Variants of a minibinder against a Weissella N-acetyltransferase

The target was [ribosomal protein bS18]-alanine N-acetyltransferase from Weissella.

Target sequence: MDFTFRNETTTEELYAIAKAAYKGSPWSKQTFANDLKSKFARYMIIEADGEPIGFVGGTHLGEELEITNVAIVPGVQGQHLGERLLRQWLVGFDAGTRILLEVRQGNKRAIKLYERLGFIIYNIREDYYRDPKEDAYLMDVTLPLAAE

Starting sequence of the 93-residue minibinder: MSKREFRVEAGNLFIELKYVLKSEKSIDMVFLVRRKDENEWLPAKVFALRLGEDNYLIHVSRRGPEDGFIVDDRDEEILAKAAEKVIELLKKE

The predicted pose of the binder on its target:
């Protein structure tokens, strides 16, 4: 299985991947469409044998990059592809860039992924998420990432 | 600033500051926003990057933490102005 990466994408592609990855996308098509209008939006698609199987998205503003989504479709998630995608995407940003994100406190798989990359929890936003209500962990790391 | 209330009515929006997190380089703000003819308060994110002593680049996210408040061009301008007011209040502290 050959993995390739690209930055060009569409609302429909992102929504389809997110819908598959989460069994119900956390963002509507409208939310993706709105985010893609931003000149600060940065996306990368991972393909397996030419088929889109995942993406990462974020907002790059100055020396900060916020990750907004990391999604890998089912059937391939046990191959550390989220980590591979994040490492590939982050190559495009300068050393000293602070990478930050928000994650549901109960999303242990995602938190583990971020911890392997060197992210640490730097704050908690109580009752930040809705349906269901849940605290958010705020996590960050500054590039370069630690060696594997 | 987490204990300071900030509420404003502007255009068709009611706006309340929910979270603020200040650093040397930026101010991360989350507002709760409601359209005047609707009942639901939804989160909207605004980020201010410090460019100089009194100069910020304000970025209004077109999305919330999940399907939060959906921002159009008019909303973006209103939220940017709300963020400017918050920044001024923080300078007085």
């Amino acid at each position: 299985m050959d993995f390739t990466f690209r930055n060009e994408t569409t609302t429909e592609e992102l929504y389809a991947i997110a819908k598959a990855a989460y069994k119900g996308s956390p963002w509507s098509k409208q939310t993706f469409a709105n985010d893609l209008k931003s000149k600060f939006a940065r996306y990368m698609i991972i393909e397996a044998d030419g088929e889109p199987i995942g993406f990462v998205g974020g907002t790059h503003l100055g020396e900060e990059l916020e990750i907004t989504n990391v999604a890998i479709v089912p059937g391939v998630q046990g191959q550390h592809l989220g980590e591979r995608l994040l490492r590939q995407w982050l190559v495009g940003f300068d050393a000293g860039t602070r990478i930050l994100l928000e994650v549901r406190q109960g999303n242990k798989r995602a938190i583990k992924l971020y911890e392997r990359l060197g992210f640490i929890i730097y704050n908690i936003r109580e009752d930040y998420y809705r349906d269901p209500k849940e605290d958010a962990y705020l996590m960050d790391v500054t590039l370069p990432l630690a060696a594997e | 600033m987490s204990k300071r209330e900030f509420r404003v009515e502007a255009g068709n929006l009611f706006i309340e500051l929910k979270y603020v997190l200040k650093s040397e380089k930026s101010i991360d703000m989350v507002f709760l926003v409601r359209r005047k003819d609707e009942n639901e308060w939804l989160p909207a994110k605004v980020f201010a990057l410090r460019l100089g002593e009194d100069n910020y680049l304000i970025h209004v996210s077109r999305r919330g933490p999940e399907d939060g408040f959906i921002v159009d061009d008019r909303d973006e301008e209103i939220l940017a102005k709300a963020a400017e007011k918050v920044i001024e209040l923080l300078k007085k502290e």

Every structure and outcome below reflects how a prediction model saw the interface, and none was measured in a laboratory.

The first variant, R62P+I70E, outperformed the starting design in silico. Both positions lay in a binder loop. R62 had rested against target N34, whereas the proline met target W27, T31 and D35. I70 had only grazed the target, but the glutamate formed hydrogen bonds with its S28 and T31, whose hydroxyl groups suit a carboxylate. Elsewhere, target Y128 lost contact with binder Y19 and gained it with binder P43 and K45. Neither change could be credited alone, and both were carried forward as the new baseline.

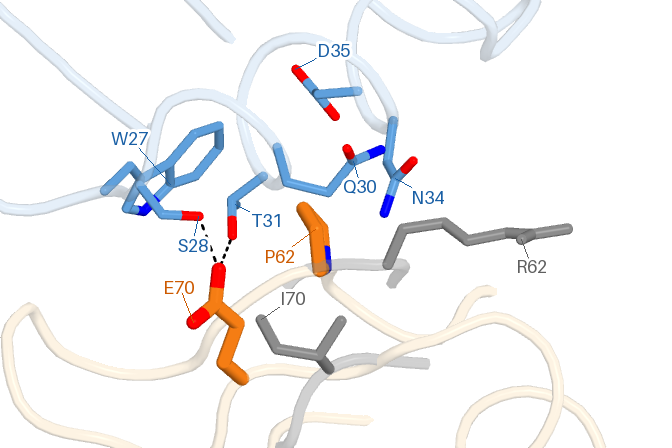
R62P+I70E near target W27, S28, T31, N34 and D35, with old side chains in gray, new ones in orange and target residues in blue. The close-ups each come from a single predicted structure, whose polar contacts are dashed; the text goes by what most predictions agree on, which may be fewer bonds.

K45S was predicted to be severely damaging. From the binder's fourth strand, the lysine had formed salt bridges with target E66 and E102 and leaned on Y128, although it also sat near the positive charge of target R125. Serine offered only a hydrogen bond to Y128. The lost charge pairing may have contributed, as may the loss of side-chain length, but this variant could not separate the two. K45 was kept.

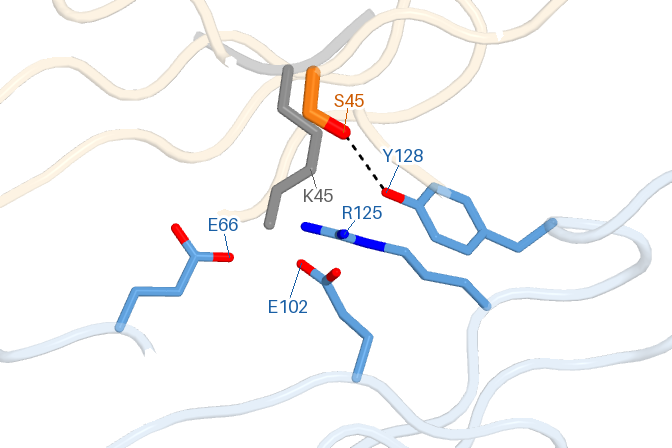
K45S with target E66, E102, R125 and Y128.

The loop change R63P left predicted binding about the same. In the baseline, the arginine hydrogen-bonded to the backbone of target P26 and lay against W27. Proline contacted target W27 and T31, and both its backbone and that of binder G64 hydrogen-bonded to W27. These gains may have offset the lost P26 bond and contacts shed by binder K45 and P62. The change was not adopted.

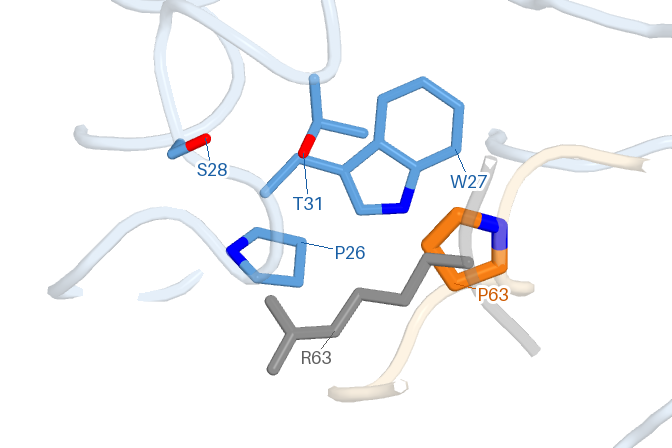
R63P beside target P26, W27, S28 and T31.

K18L+P43T was inferior to the baseline by the score. On the second strand, K18 had only brushed target E126 and D127, and leucine made no consistent contact. On the fourth, P43 had touched target Y128 and R130, while threonine stayed against Y128, added a hydrogen bond to its backbone and lost R130. The new bond thus brought no net benefit, and the loss could not be assigned to either change. Both were discarded.

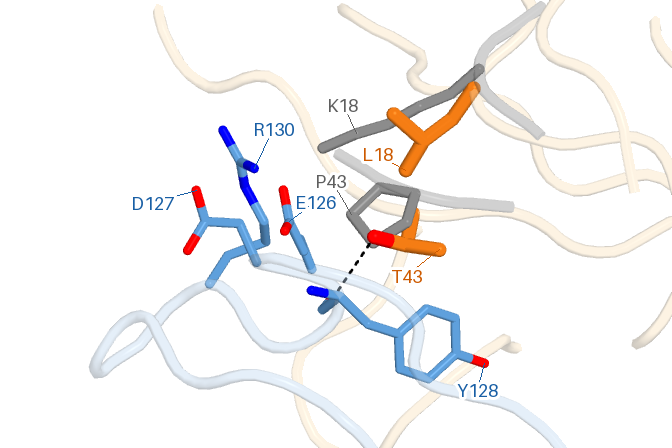
K18L+P43T with target E126, D127, Y128 and R130.

With F47K, predicted binding was stronger. The phenylalanine, on the fourth strand, had lain against target L61 and E64. Lysine preserved the L61 contact and formed a salt bridge with E64. It probably suited this mixed patch because its hydrocarbon stem could cover the leucine while its charged tip paired with the glutamate. The variant became the baseline, despite losing a salt bridge between binder D28 and target R125.

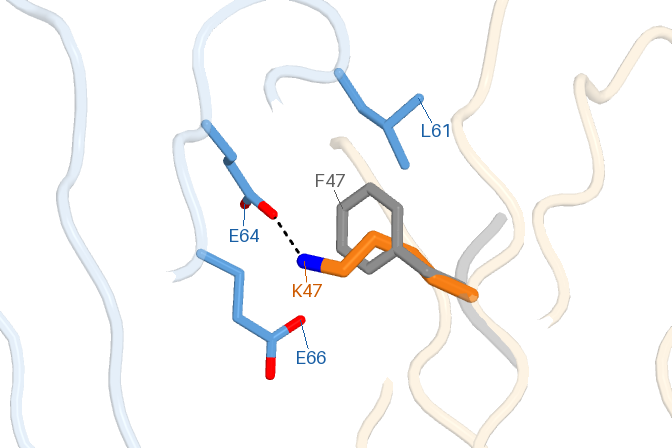
F47K near target L61, E64 and E66.

W41D+K45I was predicted to be tolerated, with no gain, and was not kept. The loop residue W41 had hydrogen-bonded through its backbone to target R130, which aspartate scarcely reached. Isoleucine at position 45 gave up the salt bridges to target E66 and E102, but also removed a positive charge from beside target R125, and binder Y19 regained contact with target Y128. Losing those bridges was therefore not always costly. Isoleucine's preference for strands, or compensation from W41D, might account for the contrast with serine.

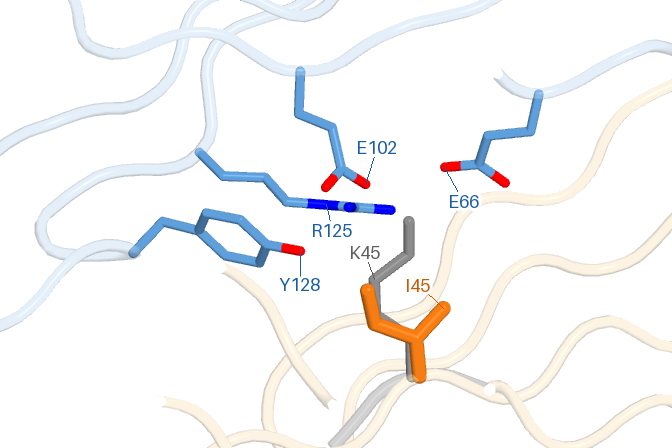
K45I with target E66, E102, R125 and Y128.

K45F underperformed the baseline in silico by a wide margin and was rejected. The ring lay against target Y128 but could not replace the lysine's salt bridges. Binder V30 also lost its contact with Y128, and binder P43 its contact with target R130. Since the isoleucine variant had lacked the same bridges without penalty, disturbance of neighboring contacts by the bulky ring may have been part of the cause.

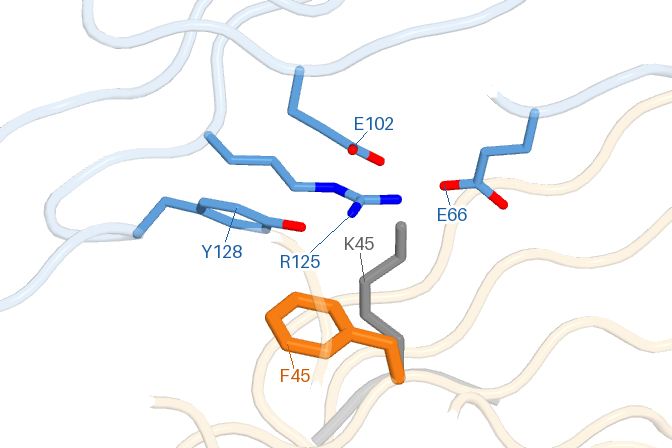
K45F among target E66, E102, R125 and Y128.

E70V was predicted to be harmless but no improvement, so E70 stayed. The loop glutamate's hydrogen bonds to target S28 and T31 disappeared, leaving valine in marginal contact with T31, while binder Y19 replaced K45 against target Y128. Those hydrogen bonds apparently added little, perhaps because water can satisfy such groups about as well.

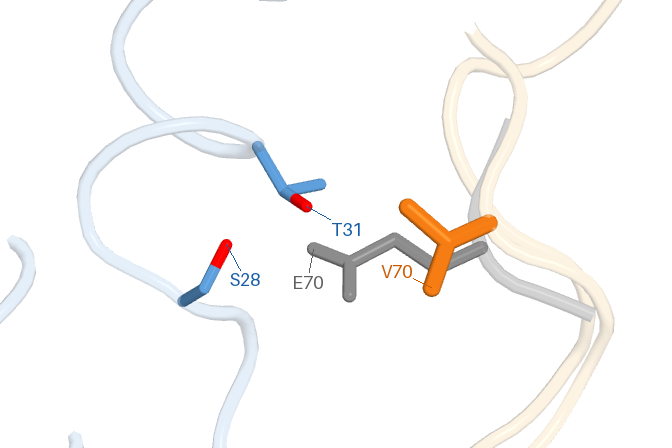
E70V beside target S28 and T31.

Predicted binding was much weaker with L21K. The leucine, on the second strand, had sat against target N123, whereas lysine found no lasting partner. The hydrogen bond from binder Y19 to the backbone of target E126 was also lost, as was the contact between binder V30 and target Y128. Leucine plausibly helped seat this part of the sheet in a way that a flexible, charged side chain could not, and it was retained.

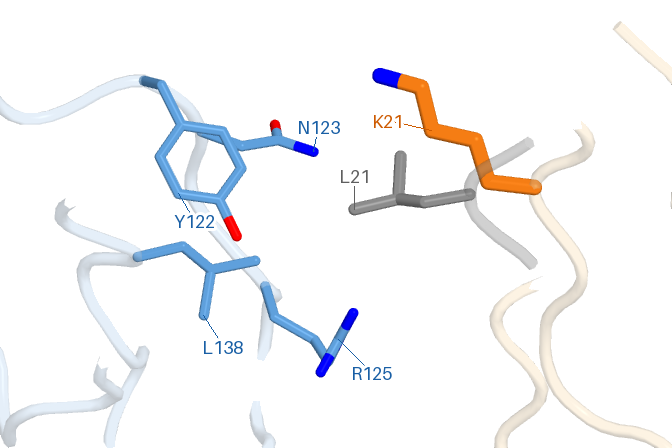
L21K with target Y122, N123, R125 and L138.

E70Q was level with the baseline by the score and was not adopted. Glutamine, similar in size to glutamate but uncharged, only skimmed target S28, Q30, T31 and N34 and did not keep the hydrogen bonds. Elsewhere, binder K18 gained a hydrogen bond to the backbone of target D127. Together with E70V, this suggested that position 70 needed neither its charge nor its hydrogen bonds.

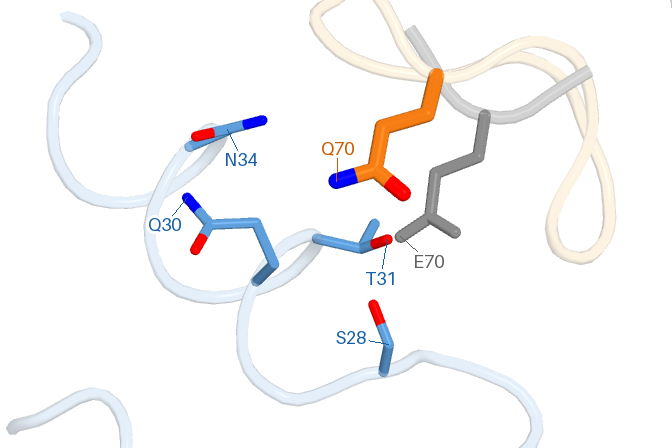
E70Q near target S28, Q30, T31 and N34.

V30L, on the third strand, was predicted to be harmful. Valine had contacted both target R125 and Y128, while leucine reached only Y128. Binder K45 also lost its close packing against target E102 and Y128. Although the change preserved hydrophobic character, the longer side chain appeared to fit less well and to unsettle the nearby lysine. The baseline kept V30.

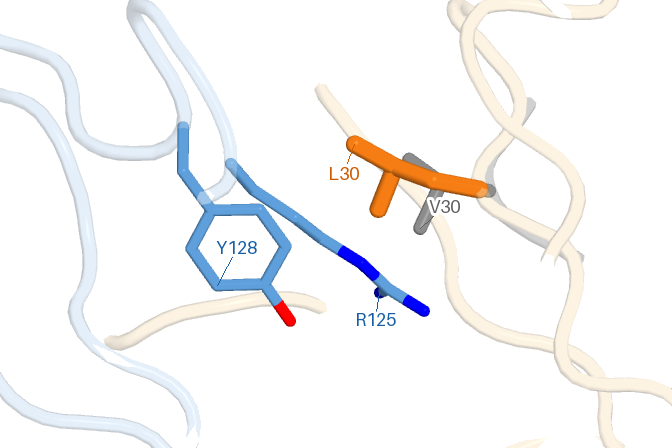
V30L with target R125 and Y128.

V30R was far inferior by the score and was also set aside. Arginine lay against target Y128 and hydrogen-bonded to it, but the valine's contact with target R125 was lost, and binder K45 shed the same packing as with leucine. Both results were consistent with a site suited to a compact residue. Still greater length, and a positive charge introduced near R125, may explain the larger penalty.

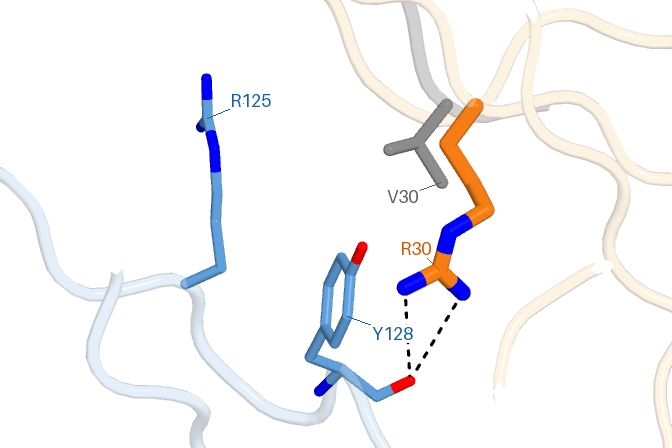
V30R beside target R125 and Y128.

The pair L57V+P65T underperformed in silico. On the fifth strand, L57 had rested on target F40, and the shorter valine made only glancing contact with F40 and L61. In the loop, threonine retained the proline's contacts with target Y128 and Y129. Either reduced hydrophobic contact at position 57 or a more flexible loop at position 65 could have been responsible, and neither change was carried forward.

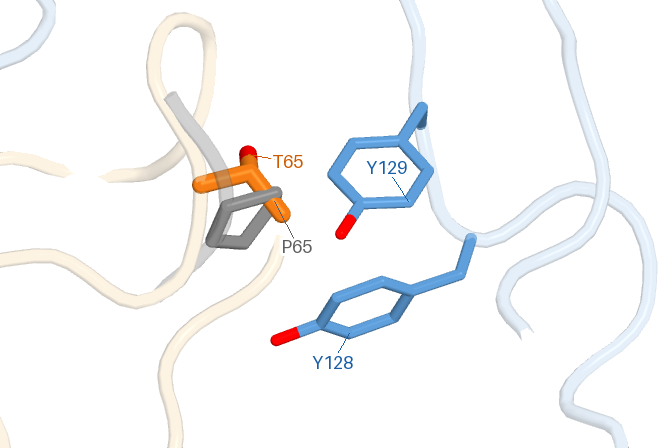
P65T with target Y128 and Y129.

L21H+L42F weakened predicted binding and was dropped. Histidine, like lysine before it, lost the leucine's contact with target N123 and established no other. At position 42 on the fourth strand, phenylalanine settled against target R130, which leucine had hardly touched. The result agreed with a preference for leucine over polar residues at position 21, although the effect of L42F was not isolated.

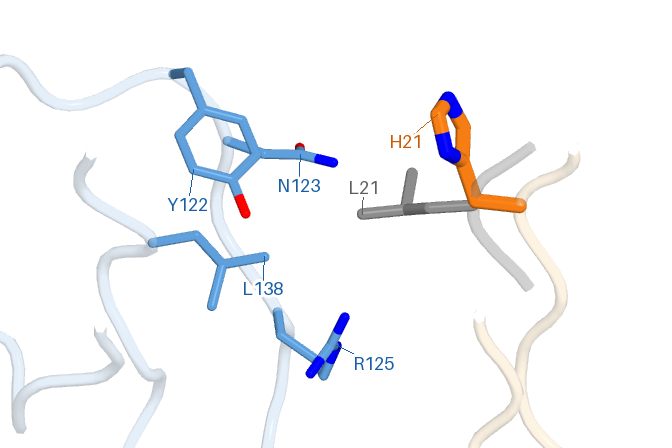
L21H near target Y122, N123, R125 and L138.

E40W made no appreciable difference in silico, and the baseline stood. The loop glutamate had formed a salt bridge with target R130, whereas tryptophan did not engage the target consistently. That bridge therefore seemed dispensable, and a large aromatic side chain without a partner added nothing evident.

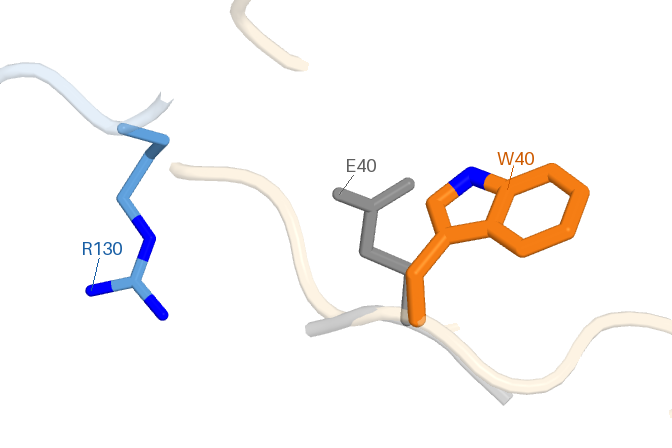
E40W with target R130.

The loop change D67G was predicted to be tolerated, though not helpful. Aspartate had lain against target R130 and hydrogen-bonded to the backbone of R130 and D131, and glycine kept none of these contacts. As with E40W, interactions between a binder loop and this stretch of the target appeared to count for little. D67 remained in the baseline.

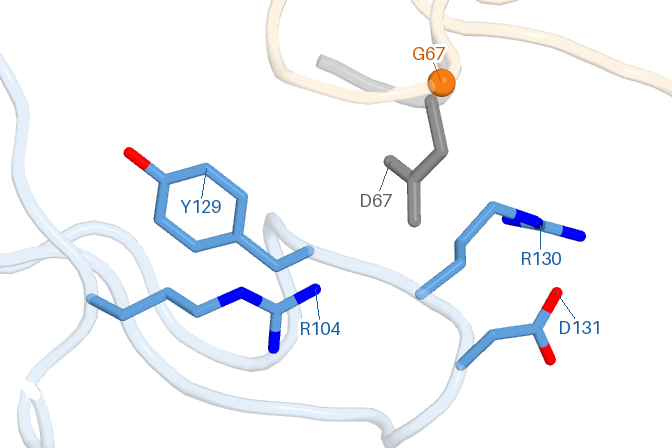
D67G among target R104, Y129, R130 and D131.

P62Y+E70L was predicted to be damaging and was not kept. Proline had fitted against the target helix at T31 and D35, but tyrosine had no stable contact. Leucine lost the glutamate's hydrogen bonds and only brushed target Q30 and N34, and binder H59 separated from target T59. Because valine and glutamine had been tolerated at position 70, removal of the proline was the likelier cause, although it was not tested alone.

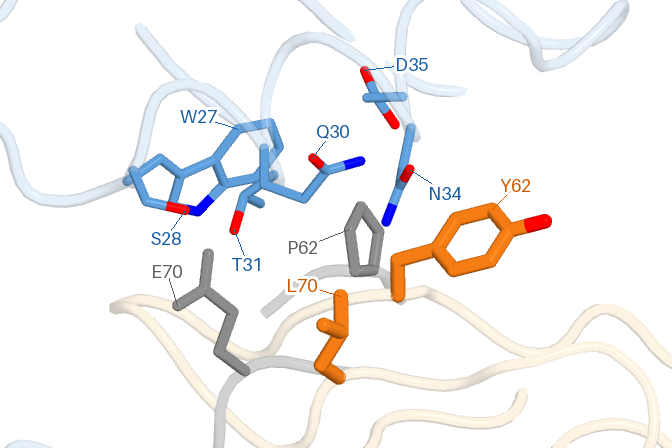
P62Y+E70L with target W27, S28, Q30, T31, N34 and D35.

L49Y was superior to the baseline by the score and was adopted. The leucine, on the fourth strand, had contacted only target L61. Tyrosine kept that contact, extended to target G62 and E64, and hydrogen-bonded to the backbone of target E63. The gain probably came from a ring that covered more of this turn and a hydroxyl group able to pair with its main chain.

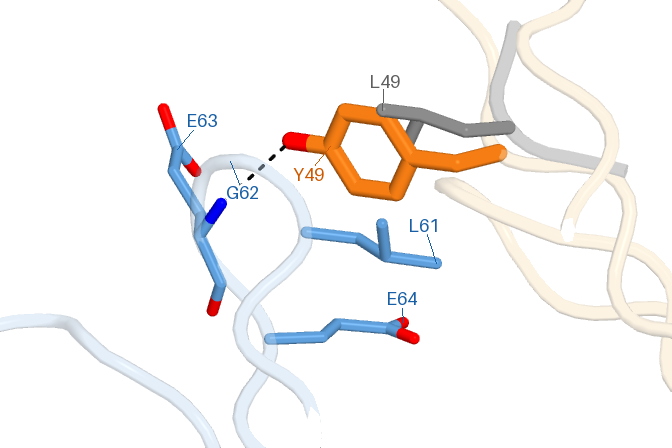
L49Y beside target L61, G62, E63 and E64.

The best design overall carried F47K+L49Y+R62P+I70E. It greatly outperformed the starting design in silico, and its interface was predicted with confidence.

Final sequence: MSKREFRVEAGNLFIELKYVLKSEKSIDMVFLVRRKDENEWLPAKVKAYRLGEDNYLIHVSPRGPEDGFEVDDRDEEILAKAAEKVIELLKKE

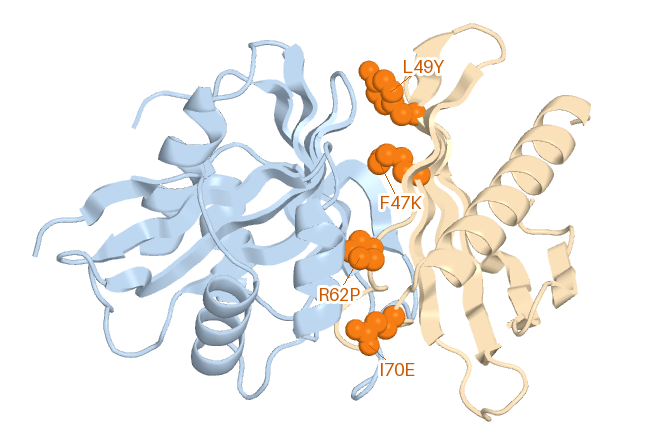
The whole final complex, with the target in pale blue, the binder in pale orange and the side chains that differ from the start as orange spheres.

Overall, the predictions favored side chains that combined nonpolar contact with a polar tip along target L61 to E64. Lysine at binder position 47 and tyrosine at 49 were each advantageous there as single changes. Facing target N123 to Y128, they favored leucine at binder position 21 and a compact valine at 30, with binder Y19 hydrogen-bonded to the backbone of target E126. Lysine at 45, paired with target E66 and E102, was the best-supported choice, although isoleucine was tolerated alongside W41D. Evidence from paired changes only also supported proline at 62 against the target helix, leucine at 57 against target F40 and proline at 65 against target Y128 and Y129.

The predictions argued against serine or phenylalanine at binder position 45, longer residues at 30, and lysine or possibly histidine at 21. Binder loop positions 40, 63, 67 and 70 accepted the single changes tried, even when a salt bridge or hydrogen bond was lost. Predicted binding to this target thus appeared to depend more on the fit of the binder's strand residues than on those polar loop contacts.